Designing a nanobody against a Clan AA aspartic protease

The target is a Clan AA aspartic protease from a Bacteroidales bacterium.

Target sequence: MIVKIPFQIIELESQSYHIVVDGKVDGIKLAFIIDTGASRTIIDKCYAEKLEKLPFGTETPMATGLSAEQIPVELYNISLLKLKDVPFKDVQVLTADLNPINEVYSKITGKKIGGLIGCDFLMKNIKTIDFKGKCLKVSKEK

Starting nanobody, numbered sequentially along the chain: QVQLVESGGGLVQAGGSLRLSCAASGSLFGAIQVGWYRQAPGKQRELVAAIWSVGIIYYADSVKGRFTLSRDNAKNTVYLQMNSLKPEDTAVYYCNVLSDYNYWGQGTQVTVSS

This is the structural model for those sequences.
Amino acid sequence: MIVKIPFQIIELESQSYHIVVDGKVDGIKLAFIIDTGASRTIIDKCYAEKLEKLPFGTETPMATGLSAEQIPVELYNISLLKLKDVPFKDVQVLTADLNPINEVYSKITGKKIGGLIGCDFLMKNIKTIDFKGKCLKVSKEK
Amino acid sequence: QVQLVESGGGLVQAGGSLRLSCAASGSLFGAIQVGWYRQAPGKQRELVAAIWSVGIIYYADSVKGRFTLSRDNAKNTVYLQMNSLKPEDTAVYYCNVLSDYNYWGQGTQVTVSS
């Protein structure tokens, strides 16, 4: 069965088109950019306060992990992510400070971005990005 | 795991230009959002410019119109082109991920003489 998640196409400056989907993280409303150029899904760090922190890549015993050679990144679990009304359980995310992106994005569009949906999520969950139909297509029978 | 290395600093006269490089290694380059920060003696570290994979770029007001940030995904590198440099731009410049401020490299010194 194919479920459709409607999205908006928003033009930021200079013919920069973004796919935006309204959604929820554990009941909290936020908007997501669909970002096929990102390998991992990111949520604004301000939403990570209540999320379960997961072990990720940082478990390697790096004697110098405190200094210049590697930056540890932290992985979090979202128990329930909704894109529109379509639920996804146990979605793993990284965090970033999205205030700088929103300094630009909110002033131009009036929308506040709470996350970037990357290829990790898309490859696992999304069958099709349909630009003409303005929707994501999801197979729910797997 | 991501490893970021800054380079390109130096001594330059006011009005001059420098290009800083932030070279990334590791499997997460396309997932990270990168910022250039600077810290002048006796001051707090401040975000100067930031770039996201979606092509959105932020500049602090103090550098708008003078600094240009760009990303070369083929080389896993973010560049900060600094033009019309002023003595007040003198600082150690760091690149870092926007998601974790706990780890800082050595940075690259930029000194702008009058």
């Amino acid at each position: 069965m194919i479920v459709k998640i409607p999205f908006q196409i928003i033009e930021l400056e200079s013919q920069s088109y973004h796919i935006v989907v309204d959604g929820k993280v554990d009941g909290i409303k936020l908007a997501f950019i669909i970002d096929t150029g990102a390998s991992r899904t990111i949520i604004d760090k301000c939403y990570a306060e209540k999320l379960e922190k997961l072990p990720f890549g940082t478990e390697t015993p790096m004697a110098t992990g405190l200094s210049a050679e590697q930056i540890p990144v932290e992985l979090y679990n979202i128990s329930l992510l909704k894109l529109k009304d379509v639920p996804f359980k146990d979605v793993q995310v990284l965090t970033a400070d999205l205030n700088p992106i929103n300094e630009v994005y909110s002033k131009i569009t009036g929308k506040k971005i709470g996350g970037l949906i990357g290829c990790d999520f898309l490859m696992k969950n999304i069958k099709t990005i349909d630009f003409k139909g303005k929707c994501l297509k999801v197979s729910k029978e797997k | 795991q991501v490893q970021l290395v800054e380079s390109g600093g130096g001594l330059v006269q006011a009005g001059g230009s420098l290009r800083l490089s932030c070279a990334a290694s590791g499997s997460l380059f396309g997932a990270i959002q990168v910022g250039w920060y600077r810290q002048a003696p006796g001051k707090q570290r401040e975000l100067v410019a930031a770039i996201w994979s979606v092509g959105i770029i932020y500049y602090a007001d103090s550098v708008k119109g003078r600094f240009t940030l760009s990303r070369d995904n083929a080389k896993n590198t973010v560049y900060l082109q600094m033009n019309s440099l002023k003595p007040e731009d003198t600082a150690v410049y760091y690149c870092n991920v926007l998601s974790d401020y706990n780890y800082w490299g050595q940075g690259t010194q930029v000194t702008v003489s009058s």

Every structure and binding outcome here is a computer prediction, not a laboratory measurement.

Step 1. Q: The starting nanobody is the first baseline. Its Leu28, in CDR1, has no lasting contact with the target, and Ser99, in CDR3, grazes target Thr95 and Ala96. What does Leu28→Tyr + Ser99→Asp do? A: The pair is expected to hurt, so the baseline stays. The variant cannot be placed reliably on the target, leaving no contacts to explain why.

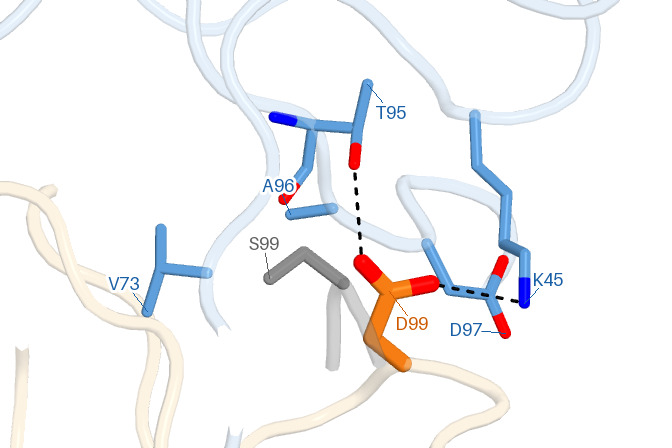
Ser99→Asp, with the old side chain gray, the new one orange, and target residues including Thr95, Ala96 and Asp97 blue. The close-ups each come from a single predicted structure, whose polar contacts are dashed; the text counts only contacts that most of the models share.

Step 2. Q: Binder Tyr58, in CDR2, rests on target Pro100, while Tyr101, in CDR3, has no regular partner. What happens when Tyr58→Ser + Tyr101→Phe is tried? A: It is expected to hurt and is dropped. The binding position becomes uncertain. Losing a ring against proline is a plausible cause, though the two replacements are not separated.

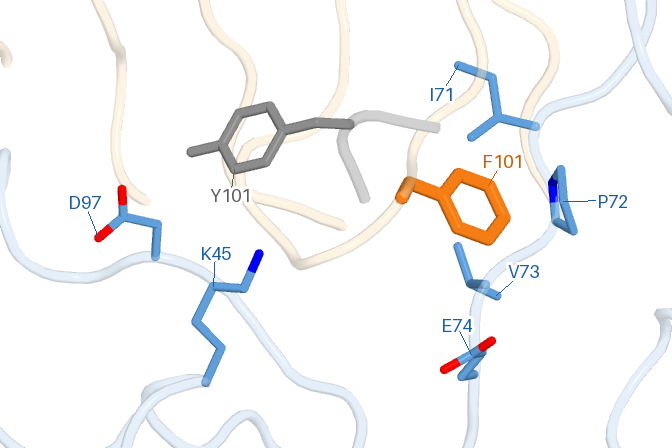
Tyr101→Phe, overlaid on the baseline pose, near target Ile71, Pro72 and Val73.

Step 3. Q: Binder Gly30, in CDR1, brushes target Gly37. In CDR2, Trp52 lies against target Pro100 and Ile101, and Ile56 against target Leu12, His18, Ile101, Val104 and Tyr105. How does Gly30→Thr + Trp52→Tyr + Ile56→Gln fare? A: Together they are expected to hurt, and the baseline holds. No dependable complex emerges. Polar glutamine may be a poor match for the largely hydrophobic patch that isoleucine covers.

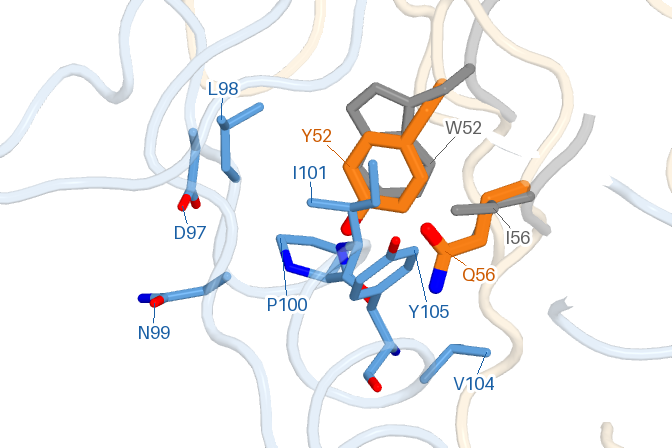
Ile56→Gln + Trp52→Tyr, overlaid on the baseline pose, with target Pro100, Ile101, Val104 and Tyr105.

Step 4. Q: Binder Val54, in CDR2, makes a backbone hydrogen bond to target His18 and sits against both His18 and Asp35. Binder Leu28 has no stable contact. What about Leu28→Ile + Val54→Asp? A: This combination is expected to hurt and is set aside. Its placement is unresolved, but a new carboxylate beside target Asp35 would probably be repelled.

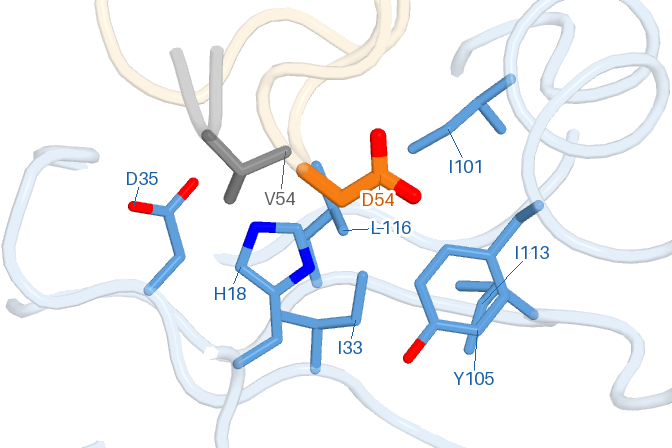
Val54→Asp, overlaid on the baseline pose, among target His18, Ile33 and Asp35.

Step 5. Q: Binder Ser53, in CDR2, hydrogen-bonds to target Asp35 and touches Gly37. Binder Gly30 and CDR3's Leu98 only skim target Gly37 and Ala96, respectively. What follows from Gly30→Leu + Ser53→Leu + Leu98→Glu? A: The three are expected to hurt, and none is kept. The model finds no convincing arrangement. Leucine cannot reproduce serine's side-chain hydrogen bonding, which may be part of the cost.

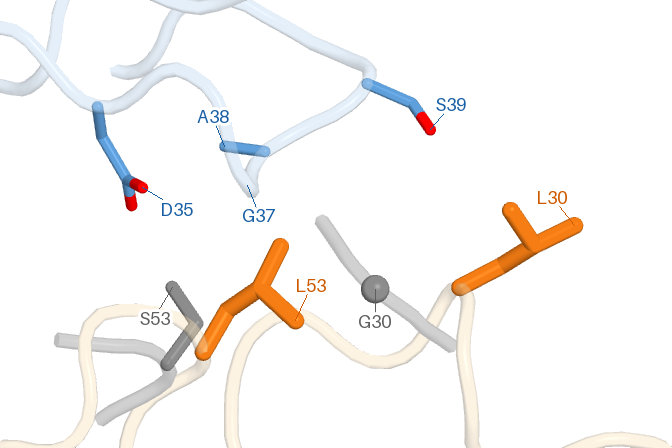
Ser53→Leu + Gly30→Leu beside target Asp35, Gly37, Ala38 and Ser39.

Step 6. Q: Binder Ala31, in CDR1, lightly touches target Ser39, and Ile57, in CDR2, just reaches target Val104. With Ser53 bonded to target Asp35, what does Ala31→Ile + Ser53→Asp + Ile57→Leu bring? A: It is expected to hurt, leaving the baseline unchanged. The new contacts cannot be trusted, but trading a hydroxyl for an acid could turn the bond to Asp35 into repulsion.

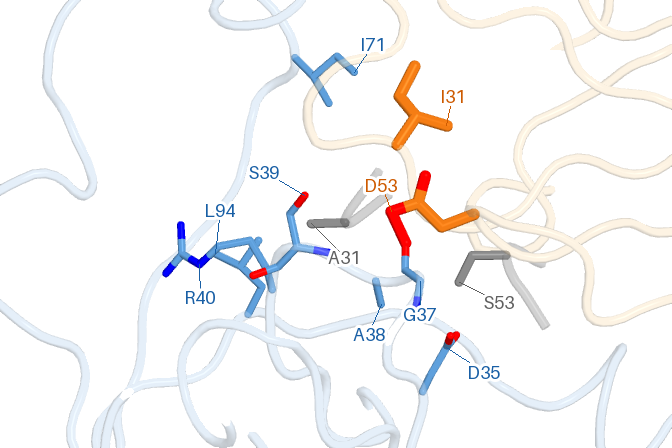
Ser53→Asp + Ala31→Ile with target Asp35, Gly37 and Ser39.

Step 7. Q: Binder Val54 meets target His18 and Asp35, whereas Tyr101 has no consistent partner. Does Val54→Thr + Tyr101→Phe make a difference? A: Yes, it is expected to hurt and is discarded. No clear binding mode appears. Threonine has nearly valine's shape, so its polarity may be unwelcome here, although Tyr101→Phe also features in step 2 and could contribute.

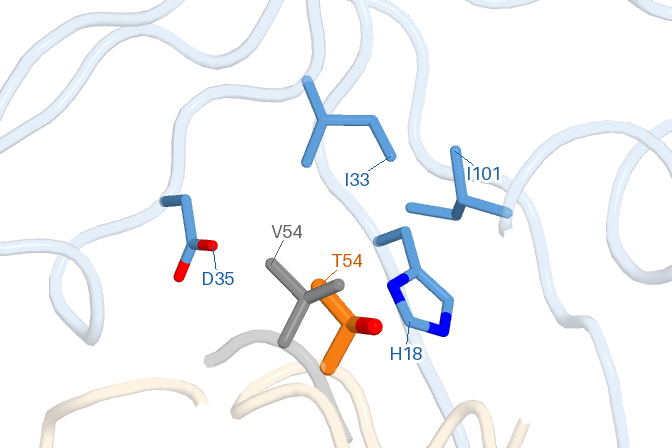
Val54→Thr with target His18, Ile33, Asp35 and Ile101.

Step 8. Q: With binder Leu28 still unengaged and Val54 against target His18 and Asp35, how does Leu28→Ile + Val54→Met compare? A: It is expected to make little difference, and the baseline is retained. Met54 preserves valine's contacts and adds target Ile33. Step 4 shares Leu28→Ile, so the comparison suggests that position 54 accepts a hydrophobic side chain more readily than an acid.

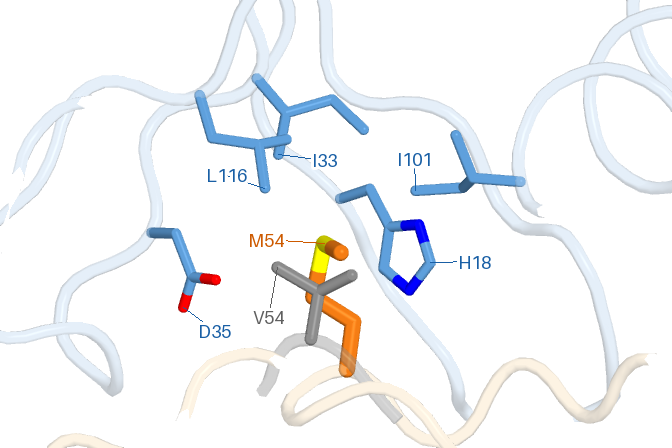
Val54→Met with target His18, Ile33, Asp35 and Leu116.

Step 9. Q: Binder Gly30 skims target Gly37, and Val54 adjoins target His18 and Asp35. What is the effect of Gly30→Val + Val54→Lys? A: These replacements are expected to hurt and are not adopted. The model cannot settle on a pose. Lysine might seem a partner for Asp35, but burying its charge near hydrophobic residues could be costly, as could enlarging Gly30.

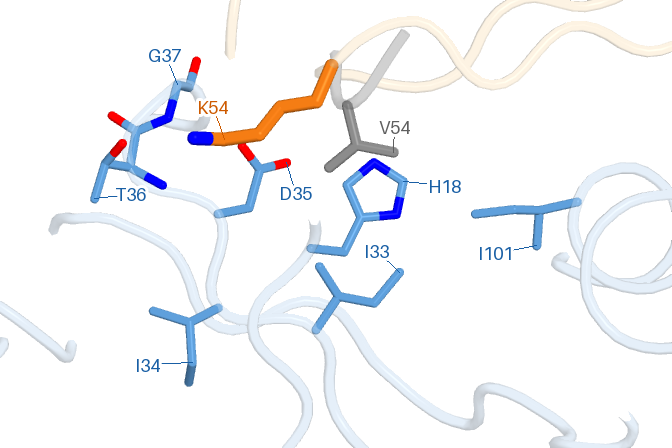
Val54→Lys, overlaid on the baseline pose, near target His18, Ile33 and Asp35.

Step 10. Q: In CDR3, Tyr103 leans on target Ile71, while Tyr101 makes no persistent contact. Where does Tyr101→Asp + Tyr103→Leu lead? A: Removing both rings is expected to hurt, so the baseline stands. Without a reliable complex, contacts cannot show which replacement matters.

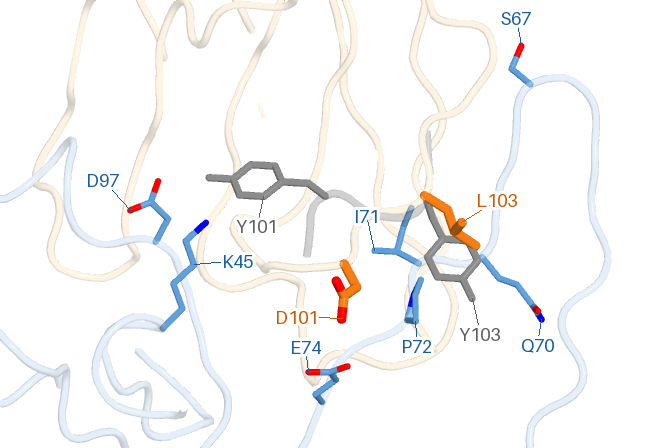
Tyr103→Leu + Tyr101→Asp near target Gln70, Ile71 and Pro72.

Step 11. Q: Binder Gly30 has a glancing contact with target Gly37, and Tyr103 a fuller one with target Ile71. What comes of Gly30→Ser + Tyr103→Asp? A: The change is expected to hurt and is left behind. Its binding geometry is uncertain, though aspartate would plausibly make a poor neighbor for the nonpolar Ile71.

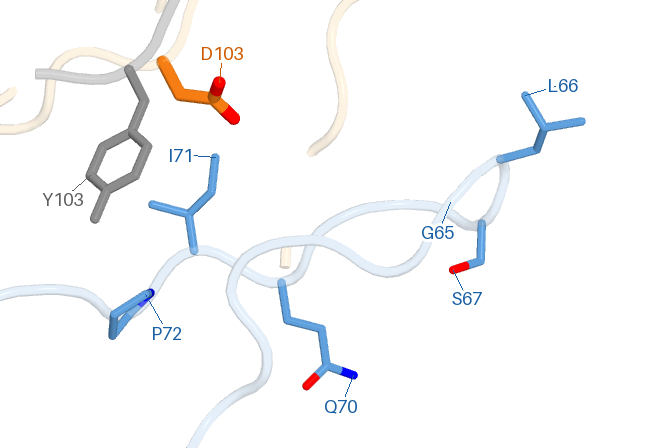
Tyr103→Asp with target Leu66, Gln70 and Ile71.

Step 12. Q: Binder Asp100, in CDR3, has no stable partner, and Tyr103 rests on target Ile71. How does Asp100→Glu + Tyr103→Leu turn out? A: It is expected to help greatly and becomes the baseline. The nanobody shifts, bringing Glu100 against target Arg40 and Leu103 against target Gln70. Binder Gly30 gains a backbone-to-backbone hydrogen bond with target Ser39, binder Ile32 meets target Ile42, and binder Trp52 meets target Leu98. Glutamate's extra reach toward the positive arginine may favor this pose. Tyr103→Leu also appears in the unfavorable step 10, but with a different companion, so neither replacement can take sole credit.

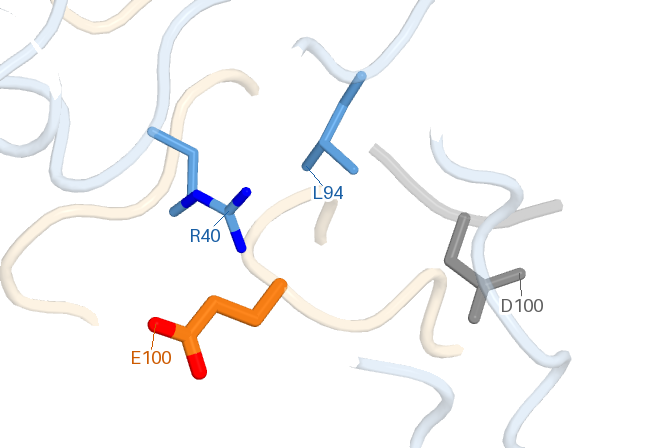
Asp100→Glu, with the old binder overlaid on the new pose, beside target Arg40 and Leu94.

Step 13. Q: Binder Leu98 only grazes target Ala96, and Ser99 now brushes target Leu94. What does Leu98→Phe + Ser99→Gly do in CDR3? A: The pair is expected to help and is carried forward. Phe98 sits against target Val73 and Ala96, while Gly99 lightly touches target Val73 and Leu94. The ring probably fills this hydrophobic surface more fully, and glycine may let the loop accommodate it.

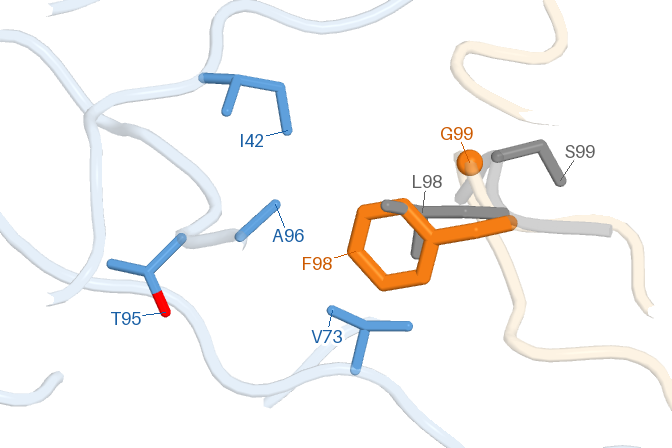
Leu98→Phe + Ser99→Gly with target Ile42, Val73, Thr95 and Ala96.

Step 14. Q: Binder Gly30 shares a backbone hydrogen bond with target Ser39, and Tyr58 lies on target Pro100. What happens with Gly30→Ala + Tyr58→Phe? A: This is expected to hurt, and the baseline remains. Both interactions survive, and Ala30 adds packing against Ser39. Elsewhere, however, binder Val54 loses its packing against target His18, and framework Gln106 parts from target Leu66. A subtle change in seating may outweigh the local gain.

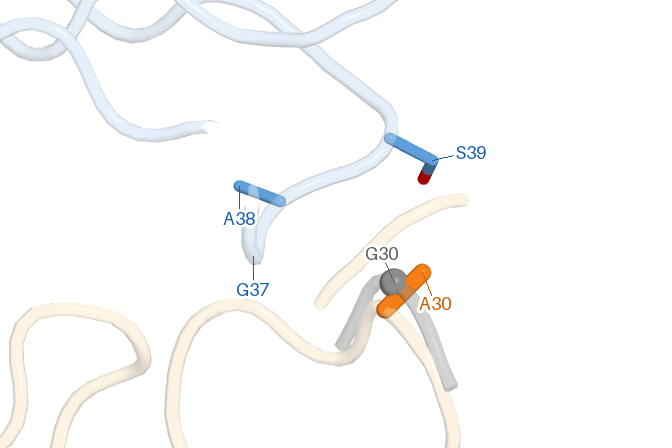
Gly30→Ala beside target Gly37, Ala38 and Ser39.

Step 15. Q: Binder Gln33, in CDR1, has no regular contact. Asn102, in CDR3, both touches target Ile71 and hydrogen-bonds with it, backbone to backbone. What about Gln33→Ala + Asn102→Ala? A: Trimming both is expected to hurt, so neither is kept. Ala102 retains the hydrogen bond but loses the packing. Binder Val54 and Gln106 again stop packing against target His18 and Leu66, respectively. The asparagine side chain may help seat the loop, though Gln33 could matter indirectly.

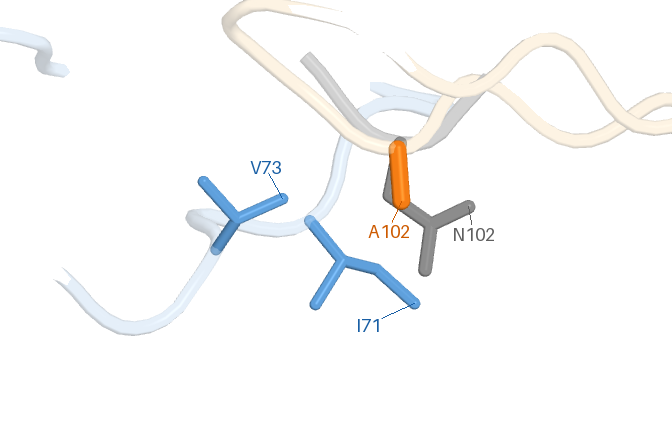
Asn102→Ala with target Ile71 and Val73.

Step 16. Q: In CDR1, Phe29 skims target Ser39 and Gly30 bonds to its backbone, while binder Leu103 touches target Gln70. How does Phe29→Leu + Gly30→Leu + Leu103→Lys fare? A: It is expected to hurt badly and is rejected. Leu29 grazes target Gly37 and Lys103 still meets Gln70, but Leu30 merely brushes Ser39, without the hydrogen bond. Binder Trp52 also loses target Pro100, and binder Gln106 loses target Leu66. Bulk at position 30 may keep the backbones apart and disturb the wider interface.

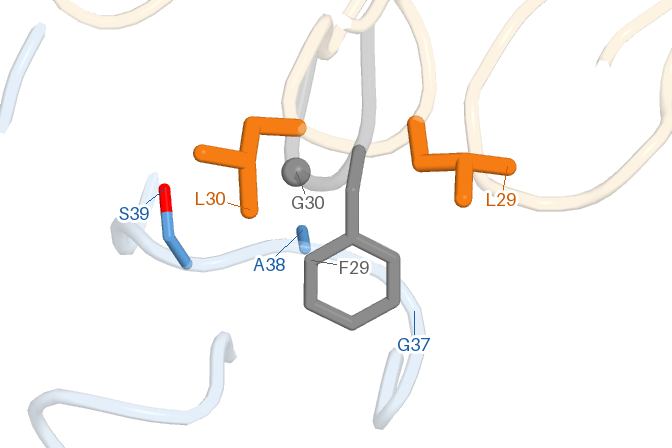
Gly30→Leu + Phe29→Leu beside target Gly37, Ala38 and Ser39.

Step 17. Q: Binder Phe29 just reaches target Ser39. Trp52 covers target Leu98, Pro100 and Ile101, and Val54 now contacts target His18, Ile33 and Asp35. What results from Phe29→Ser + Trp52→Tyr + Val54→Ile? A: The set is expected to help, making it the new baseline. Ser29 still grazes Ser39, and Tyr52 holds Pro100 and Ile101 but gives up target Leu98. Ile54 keeps valine's contacts, including the backbone hydrogen bond to His18, and adds target Ile101 and Leu116. Fuller hydrophobic packing is a likely reason, although no replacement is tested alone.

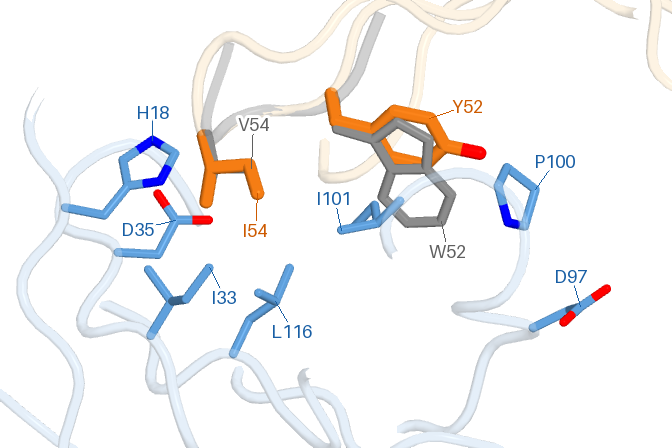
Val54→Ile + Trp52→Tyr among target His18, Ile33, Pro100, Ile101 and Leu116.

Step 18. Q: Binder Ile54 nestles among target His18, Ile33, Asp35, Ile101 and Leu116, and binder Tyr101 now rests on target Gln70. What does Ile54→Lys + Tyr101→Trp bring? A: The pair is expected to hurt severely, and the baseline stays. Lys54 keeps the backbone hydrogen bond to His18 but loses target Ile101 and Leu116. Trp101 moves from Gln70 to target Pro61, Ile71 and Pro72. A charge in a mostly hydrophobic pocket would fit both this result and step 9, though tryptophan may share the blame.

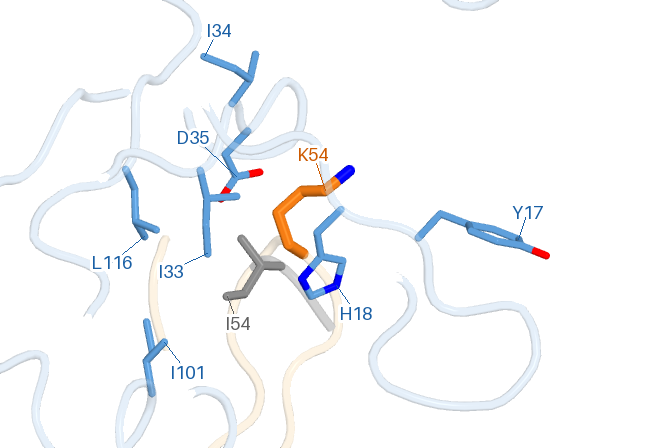
Ile54→Lys with target His18, Ile33, Asp35, Ile101 and Leu116.

The best design overall comes from step 17 and is predicted to bind far better than the start, with a confidently modelled interface. It carries Phe29→Ser + Trp52→Tyr + Val54→Ile + Leu98→Phe + Ser99→Gly + Asp100→Glu + Tyr103→Leu.

Final sequence: QVQLVESGGGLVQAGGSLRLSCAASGSLSGAIQVGWYRQAPGKQRELVAAIYSIGIIYYADSVKGRFTLSRDNAKNTVYLQMNSLKPEDTAVYYCNVFGEYNLWGQGTQVTVSS

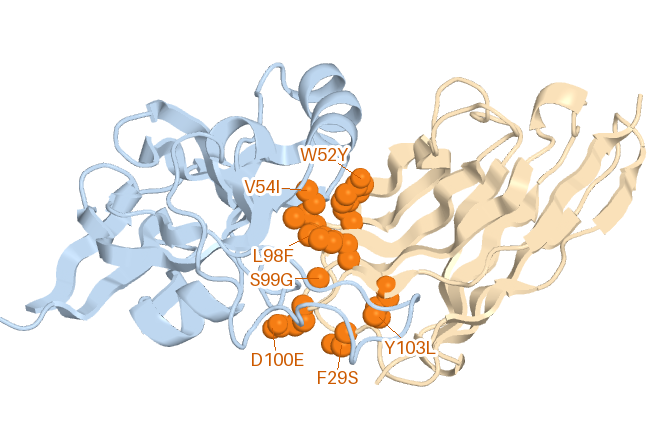
The whole final complex, with the target pale blue, the binder pale orange, and side chains that differ from the start as orange spheres.

Against this target, the predictions favor a largely hydrophobic CDR2. Binder Ile54 fills the pocket by target Ile33, Ile101 and Leu116, and binder Ile56 covers target Leu12, His18, Val104 and Tyr105. Aromatic rings at binder positions 52 and 58 meet target Pro100, while the small, polar Ser53 hydrogen-bonds to target Asp35.

In CDR3, they favor phenylalanine at 98 against target Ile42, Val73 and Ala96, followed by glycine at 99 and a glutamate at 100 that forms a salt bridge with target Arg40. Binder Tyr101 and Leu103 contact target Gln70. Backbone hydrogen bonds complete the fit, joining binder Gly30, Asn102 and Trp104 to target Ser39, Ile71 and Glu69, respectively.

The predictions disfavor designs with a polar or charged side chain at binder position 54, glutamine at 56, leucine or aspartate at 53, or alanine at 102, along with every tested replacement of Gly30, Tyr58 or Tyr101. Because all replacements come in groups, these preferences are inferences, best supported at position 54.